User: What chemical problem does this site on the DUF397 domain-containing protein from Nocardia nova pose for a nanobody?

Target: MSDMQKVDVSVWFKSTFSDHGNACVEVRICDHEVLVRDSKYVGDVAAQPMIAVRASRWHEFLETVAGRGAGGKDGLPLIDYRNDGSVSLSAGTVTLTYTRPEWDAFRDGIEHNEFDSVPSAA

Starting nanobody: QVQLVESGGGLAKPGGSLRLSCVATGTTDPIIVSGWYRQAPGKDRELVAEIFSSGRTNYADSVKGRFTISRDDAKNAVYLQMSDLKSEDTAVYYCNIHILHDDGGVYYVSSYWGQGTRVTVSS

Predicted structure:
């Protein structure tokens, strides 16, 4: 029923600045991709939307989230700062929408180097 | 349409062995992560083992040294060799895969689960 929503907790991580028990940006590091999802997703776990960023582009993506990147580059998810204060992250047919506190916690984690450990093959 | 076909479960005695298989059909997109999860009665589903397209693996502490995950890319298959089985290994085992989609250089992932295969370990 809802038991599947707990099965992935051990492989997904979030910023230490995210609040307890809480909606947040979750990240999973795969060898060649970094996956991003929304922890507050409610629905069919087999259909949970996820965005992937190439590992070689992950640092560039984090810089864009932090406000230091050029933004809008091909091959990176689109970030849309919406009028209601929420932030949408889009790739292909997938859109993840975060509240501003969730996004700010993600940015705070970036500023503290919490998401930098991505394998890049030499 | 993607389908997962799981097999290899059944009844085993303590100390015995089983080999689980999971074959994906209906996709030509890359499978970037394959894994086995299990759910015992009254418990949450837990990761048992996973293997990445690079060949890197992770195992739950409770199965390290007893279980081995492997993949066969030619068959789109992932296997779990289970040895030295214990009664605590009794569960329904689920295959999970992540398929990477490329949409004009922008990437997203879909996740698929098998229907589950039962493993029972008892004297």
């Amino acid at each position: 029923m809802s038991d599947m929503q707990k099965v992935d907790v051990s492989v997904w991580f979030k910023s230490t600045f995210s609040d307890h028990g809480n909606a947040c940006v979750e990240v999973r590091i795969c060898d060649h991709e970094v996956l991003v999802r929304d922890s507050k997703y409610v629905g069919d776990v087999a259909a949970q939307p996820m965005i992937a960023v190439r590992a070689s582009r992950w640092h560039e993506f984090l810089e864009t989230v932090a406000g230091r990147g050029a933004g809008g580059k091909d091959g990176l998810p689109l970030i849309d700062y919406r009028n209601d204060g929420s932030v949408s992250l889009s790739a292909g047919t997938v859109t993840l929408t975060y509240t501003r506190p969730e996004w700010d916690a993600f940015r705070d984690g970036i500023e503290h180097n919490e998401f930098d450990s991505v394998p890049s093959a030499a | 349409q993607v389908q997962l076909v799981e097999s290899g479960g059944g009844l085993a005695k303590p100390g015995g062995s089983l080999r689980l298989s999971c074959v994906a059909t209906g996709t030509t997109d890359p499978i970037i992560v394959s894994g086995w999860y299990r759910q015992a009665p009254g418990k949450d589903r837990e990761l048992v083992a996973e293997i990445f397209s690079s060949g890197r693996t992770n195992y739950a502490d409770s199965v390290k040294g007893r279980f081995t995950i492997s993949r066969d890319d030619a068959k789109n298959a992932v296997y779990l060799q289970m040895s030295d089985l214990k009664s605590e290994d009794t569960a329904v085992y689920y295959c999970n895969i992540h398929i990477l989609h490329d949409d004009g250089g922008v990437y997203y992932v879909s996740s698929y689960w098998g229907q589950g295969t039962r493993v029972t370990v008892s004297s």

Reply: The binder must meet exposed strand backbone, cover hydrophobic side chains such as the target's L35 and M50, and accommodate its charged R28, D31 and E33. Numbering is sequential along each chain, not by antibody convention. All structures and binding effects here come from computation, not measurement.

User: The binder's Y107 in CDR3 pairs backbone with target A52 and lies against R54. V33 grazes target R28 and C30, and G105 grazes G75. True or false: V33→T, G105→Y and Y107→P would cost binding.

Reply: True, a large loss is predicted, with no reliable placement on the target. Proline lacks a backbone NH and may disrupt the strand pairing.

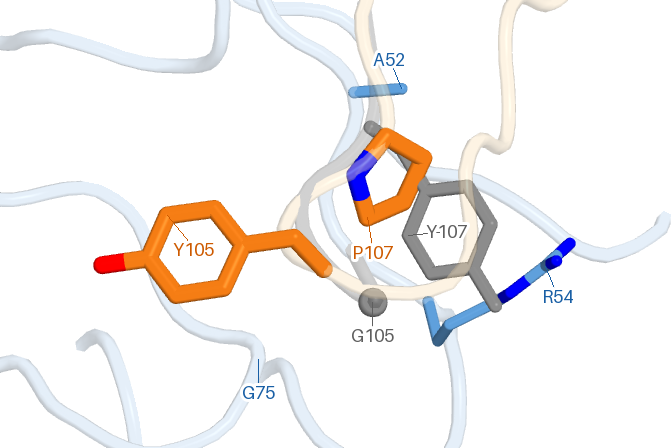
Y107→P and G105→Y near target A52, R54 and G75, with old side chains gray, new ones orange and target residues blue. Here and below, any dashes link polar atoms that lie close in one sampled model; some don't hold up in repeat predictions, and the text doesn't count them.

User: Binder R56 forms a salt bridge with target D31, L100 touches E33, and D103 touches G92. Do R56→W, L100→W, D103→S and Y107→L render the binder less effective?

Reply: Yes, far less in the prediction, and its position is uncertain. Losing the bridge or the ring at 107 could contribute.

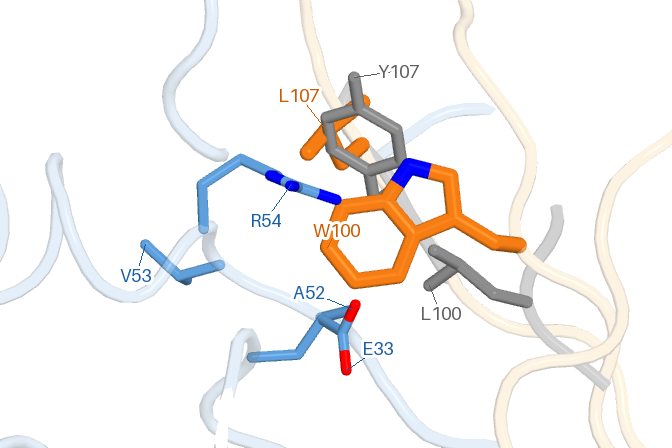
Y107→L and L100→W near target E33, A52 and R54.

User: Binder S54 in CDR2 hydrogen-bonds to target D31. Predict how S54→T, R56→N, L100→P and Y107→W affect complex formation.

Reply: It is predicted to be strongly disfavoured, with no dependable arrangement. The bridging charge goes again, and proline may distort CDR3.

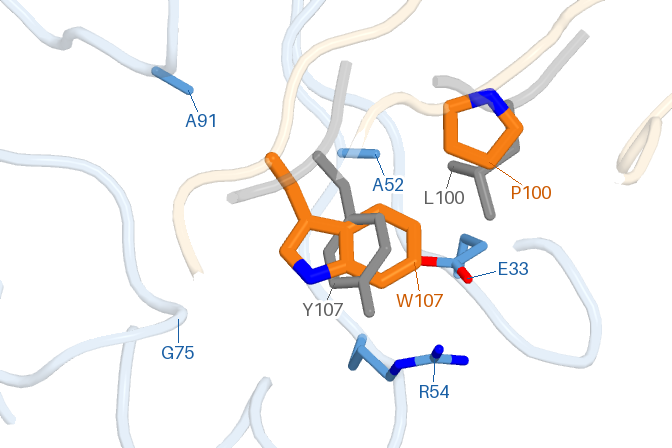
Y107→W and L100→P near target E33, A52 and R54.

User: Binder F52 rests on target C30 and D31, while S111 brushes A46 and M50. Might F52→Y, S54→Y, Y107→R and S111→R make a weaker binder?

Reply: Yes, much weaker by prediction, and no clear complex emerges. Arginine at 107 might repel target R54, though it is not tested alone.

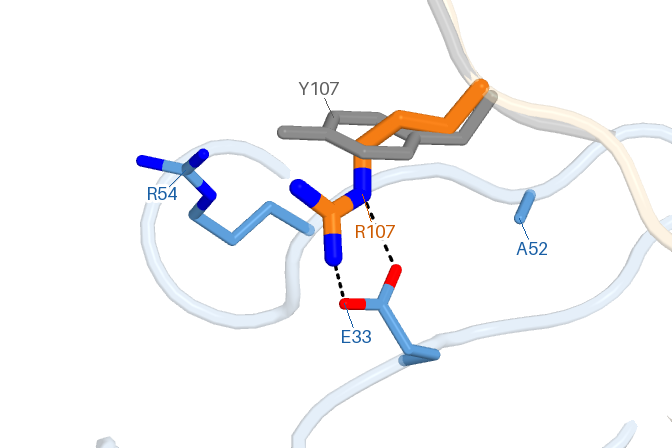
Y107→R near target E33, A52 and R54.

User: True or false: V33→L in CDR1, near target R28, and S54→P, at the hydrogen bond to D31, would cost binding.

Reply: True, a plain loss is predicted, and docking is uncertain. Proline has no hydroxyl to offer D31, which may matter.

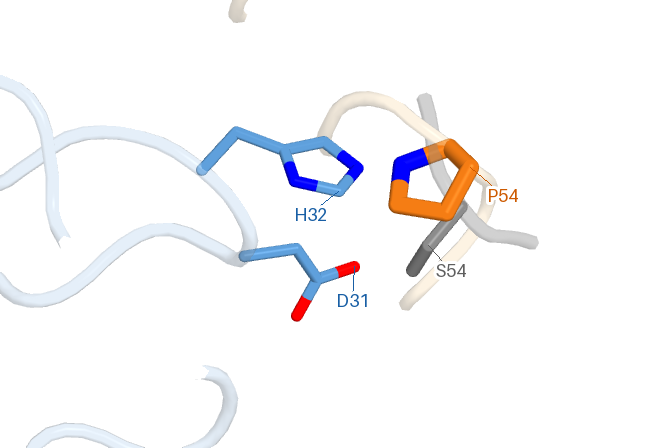
S54→P near target D31 and H32.

User: Binder E50 forms a salt bridge with target R28, while H98 hydrogen-bonds to R28 and touches M50. Do E50→Y, S54→N and H98→Q render the binder less effective?

Reply: Yes, it is predicted to be far less effective, without a trustworthy placement. Leaving R28 without its countercharge is a plausible cause.

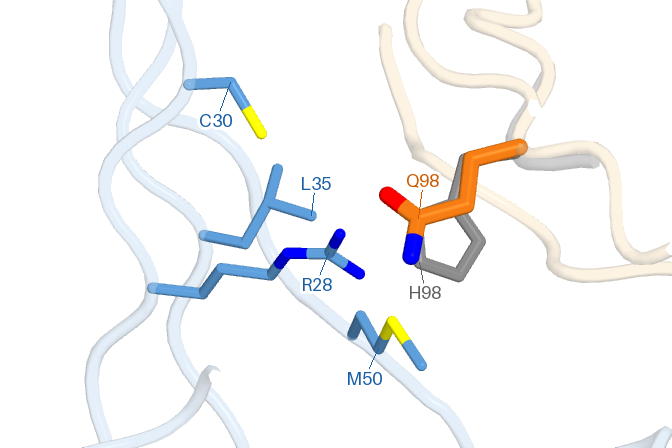
H98→Q laid onto the parent's pose, near target R28, L35 and M50.

User: Binder V106 touches target G75 and A91, Y108 touches G92 and V94, and V109 touches L35 and pairs backbone with M50. Predict the effect of G105→L, V106→N, Y108→L and V109→Q.

Reply: Complex formation is predicted to be heavily disfavoured, and the geometry is unresolved. Polar amides may suit these largely nonpolar surfaces poorly.

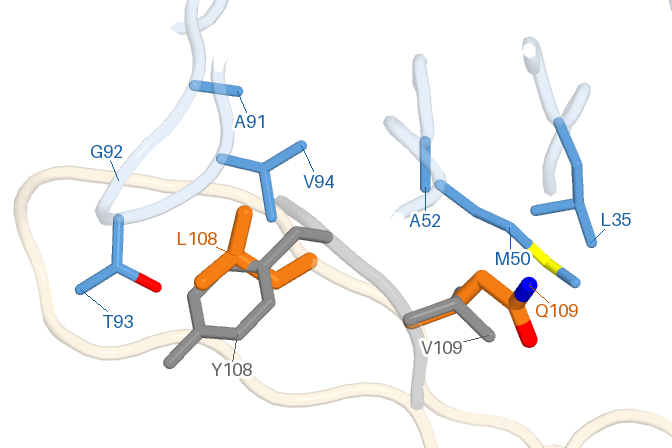
Y108→L and V109→Q laid onto the parent's pose, near target L35, M50, G92 and V94.

User: Binder S54 bonds to target D31, whereas N58 has no consistent partner. Might S54→T and N58→I weaken binding?

Reply: No, binding is predicted to be stronger, and this design becomes the parent sequence. T54 keeps the hydrogen bond and also reaches target H32, while I58 brushes V11, although H98 loses M50. The added nonpolar contact may help, so the earlier loss involving S54→T probably reflects its companions.

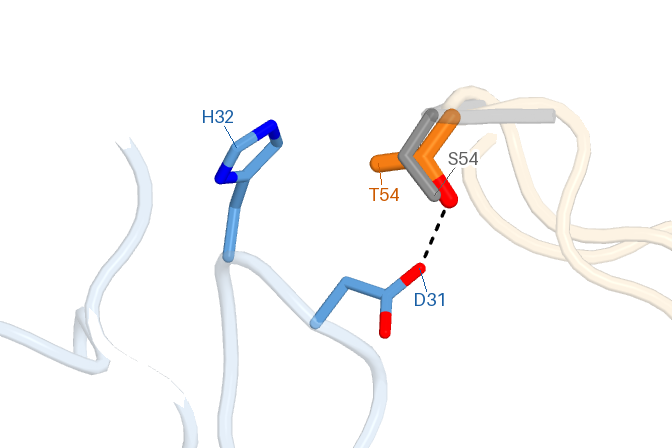
S54→T near target D31 and H32.

User: Binder F52 now rests on target C30; V106, Y107 and S111 keep their partners. True or false: F52→P, V106→K, Y107→W and S111→N would cost binding.

Reply: True, the predicted loss is large, with no credible docking. Proline could disturb CDR2, and tryptophan may be too bulky at 107.

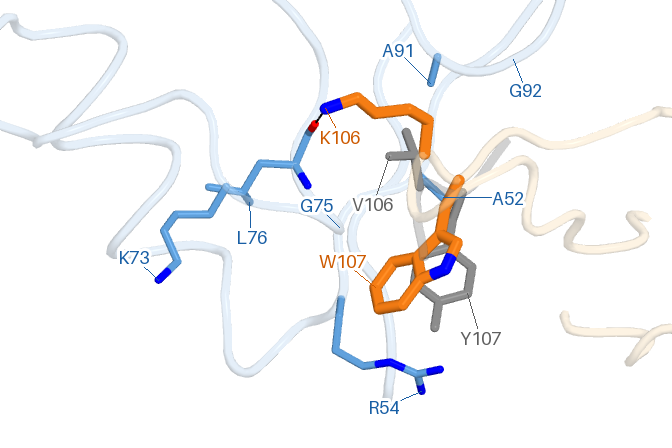
Y107→W and V106→K near target A52, R54, G75 and A91.

User: Binder S53 grazes target H32, H98 bonds to R28, and I99 and S110 lack regular partners. Do S53→D, H98→L, I99→V and S110→T render the binder less effective?

Reply: No, it is predicted to be more effective, and the parent sequence takes these changes. T110 meets target A47, L98 grazes R28 and L35, and V99 remains unengaged. Binder R45 gains target V7, while V33 loses C30. Nonpolar contact may outweigh the lost hydrogen bond and D53's proximity to the similarly charged D31.

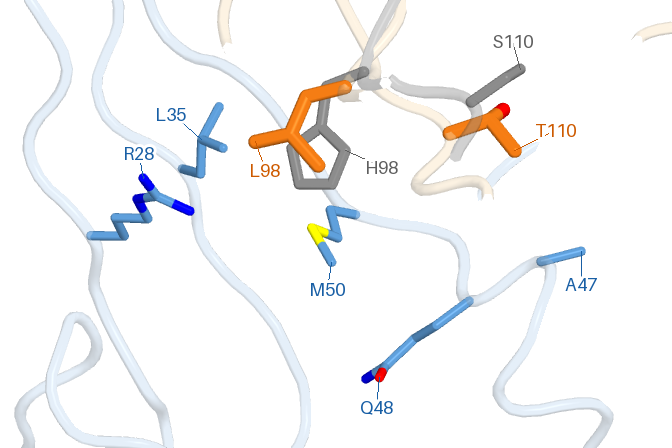
H98→L and S110→T near target R28, L35 and A47.

User: Binder I32 touches target E33, R56 bridges to D31, and T110 touches A47. Predict the outcome of I32→D, R56→H and T110→Y.

Reply: Complex formation is predicted to be strongly disfavoured. D32 sits near E33, H56 offers D31 only a hydrogen bond, and Y110 shifts to P49 and V94. Binder L100 also loses E33. New repulsion and the missing bridge probably contribute.

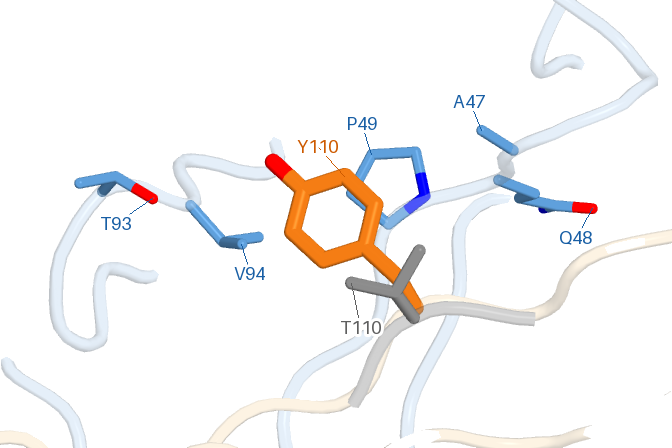
T110→Y near target A47, P49 and V94.

User: Binder Y112 skims target A46, with R56 still at D31 and Y107 at A52 and R54. Might R56→K, Y107→H and Y112→N weaken binding?

Reply: Yes, greatly, as modelled. K56 keeps the bridge and H107 keeps the backbone pairing, even adding a hydrogen bond to target E33. However, N112 disengages, and contacts with target V7, H32 and A47 vanish. Those losses may outweigh the new bond.

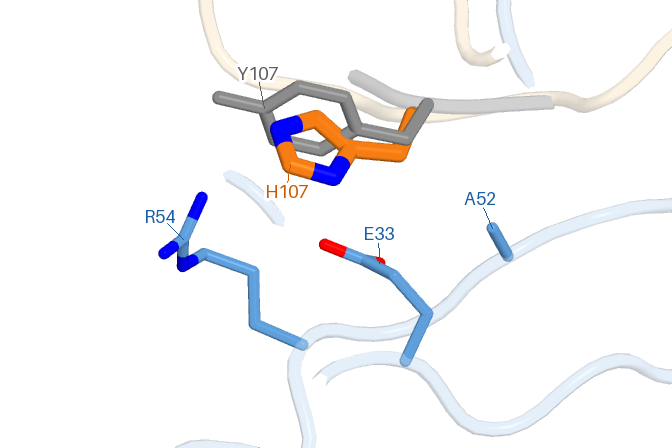
Y107→H near target E33, A52 and R54.

User: Binder V109 lies against target L35 and M50, and S111 skims A46 to Q48 and M50. True or false: V109→L and S111→N would cost binding.

Reply: True, a large loss is predicted, and placement is unreliable. Both side chains grow, perhaps crowding the paired strands.

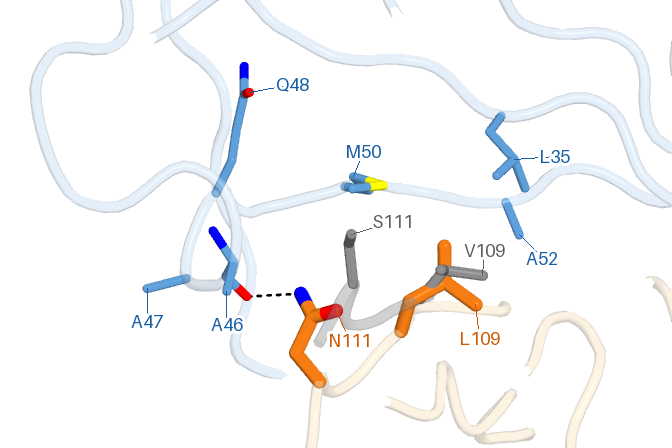
V109→L and S111→N near target L35, Q48 and M50.

User: Binder F52 touches target C30 and D31, while Y107 and V109 pair with A52 and M50. Do F52→L, Y107→F and V109→A render the binder less effective?

Reply: No, the prediction is more effective, giving a new parent sequence. L52 and F107 keep their predecessors' contacts, and A109 keeps only the backbone bond. Binder L98 settles against target L35, V33 meets R28, and D53's like-charge contact disappears. Alanine may make room for L98, but no change is isolated.

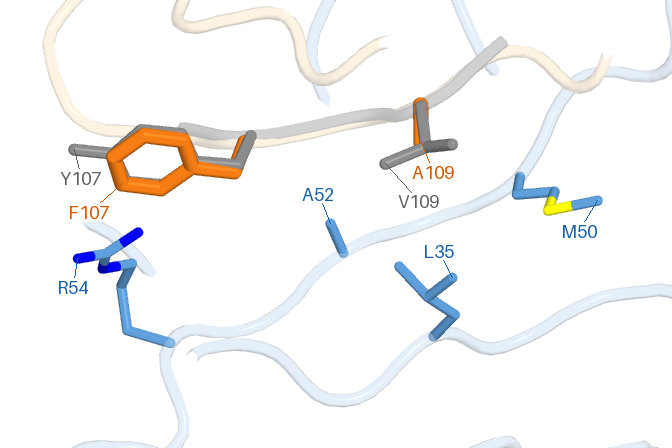
Y107→F and V109→A near target L35, M50, A52 and R54.

User: Binder E50 bridges to target R28, I58 grazes V11 and R28, and V106 touches G75 and A91. Predict the outcome of E50→T, I58→F and V106→I.

Reply: Complex formation is predicted to be greatly disfavoured. T50 and F58 touch target S10, and I106 keeps the same partners. Binder V33 loses R28, D103 loses G92, and D53 nears the acidic E33. The missing bridge is a likely cause, as with E50→Y.

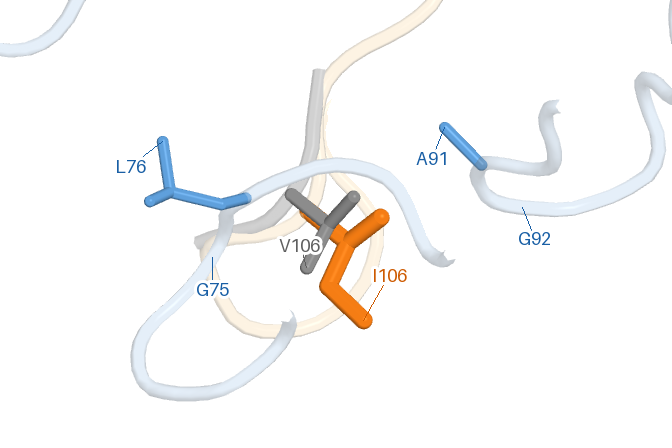
V106→I near target G75 and A91.

User: Binder V33 rests on target R28, and L100 on E33. Might V33→R and L100→D weaken binding?

Reply: Yes, a far weaker binder is predicted, with no settled pose. Each change would put like charges together, so repulsion is plausible.

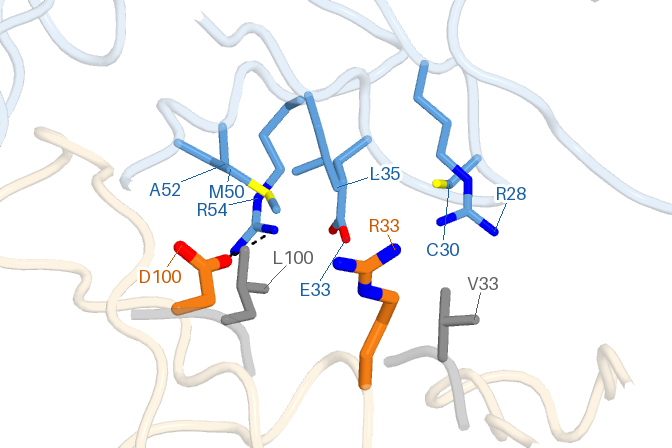
L100→D and V33→R near target R28 and E33.

User: Binder L52 covers target C30 and D31, and R56 bridges to D31. True or false: L52→D and R56→K would cost binding.

Reply: True, a plain loss is predicted. K56 retains the bridge, but D52 trades packing for a like charge near D31, probably at a cost. Binder L98 also loses target L35.

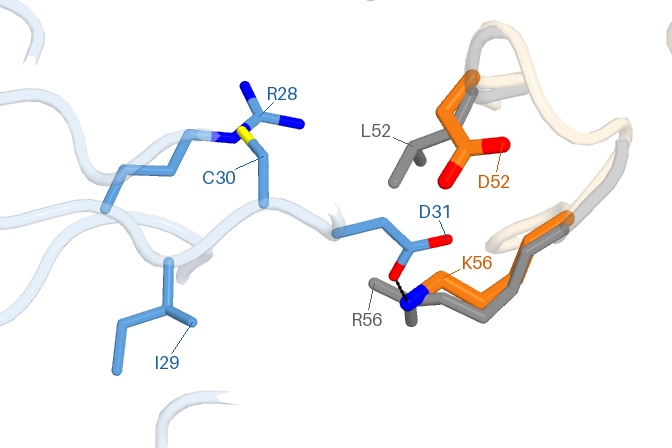
L52→D and R56→K near target C30 and D31.

User: Which design is best overall?

Reply: The one carrying F52→L, S53→D, S54→T, N58→I, H98→L, I99→V, Y107→F, V109→A and S110→T. It is predicted to bind far better than the start, with a confidently modelled interface.

Final nanobody: QVQLVESGGGLAKPGGSLRLSCVATGTTDPIIVSGWYRQAPGKDRELVAEILDTGRTIYADSVKGRFTISRDDAKNAVYLQMSDLKSEDTAVYYCNILVLHDDGGVFYATSYWGQGTRVTVSS

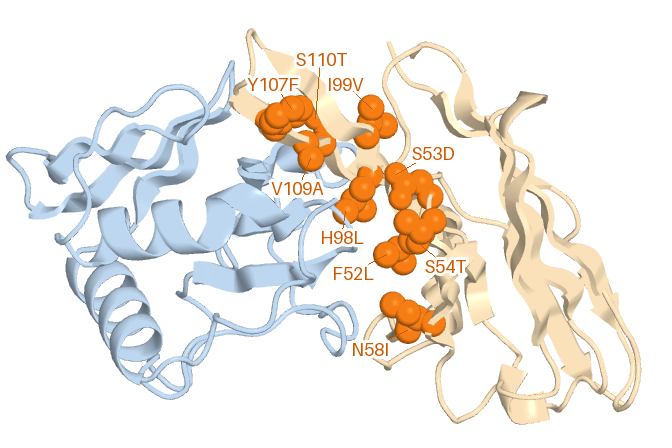
The whole final complex, with the target pale blue, the binder pale orange and changed side chains as orange spheres.

User: What does this target want from a binder?

Reply: The predictions favour a CDR3 strand whose positions 107, 109, 111 and 113 pair backbone with target A52, M50, Q48 and A46. They favour phenylalanine at 107, small side chains at 109 and 111, and threonine at 110. Binder L98 covers target L35 and M50, L100 meets E33, V106 and Y108 cover the region around A91, and framework Y37 and W113 meet V7.

In CDR2, they favour acidic E50 opposite target R28, basic R56 and hydroxyl-bearing T54 opposite D31, and nonpolar L52 over C30.

They disfavour losing either salt bridge, proline at interface positions, extra bulk at 109 or 111, and like charges at 32, 33, 52 or 100, although D53 is tolerated. Because the changes come in groups, each single-position preference remains an inference.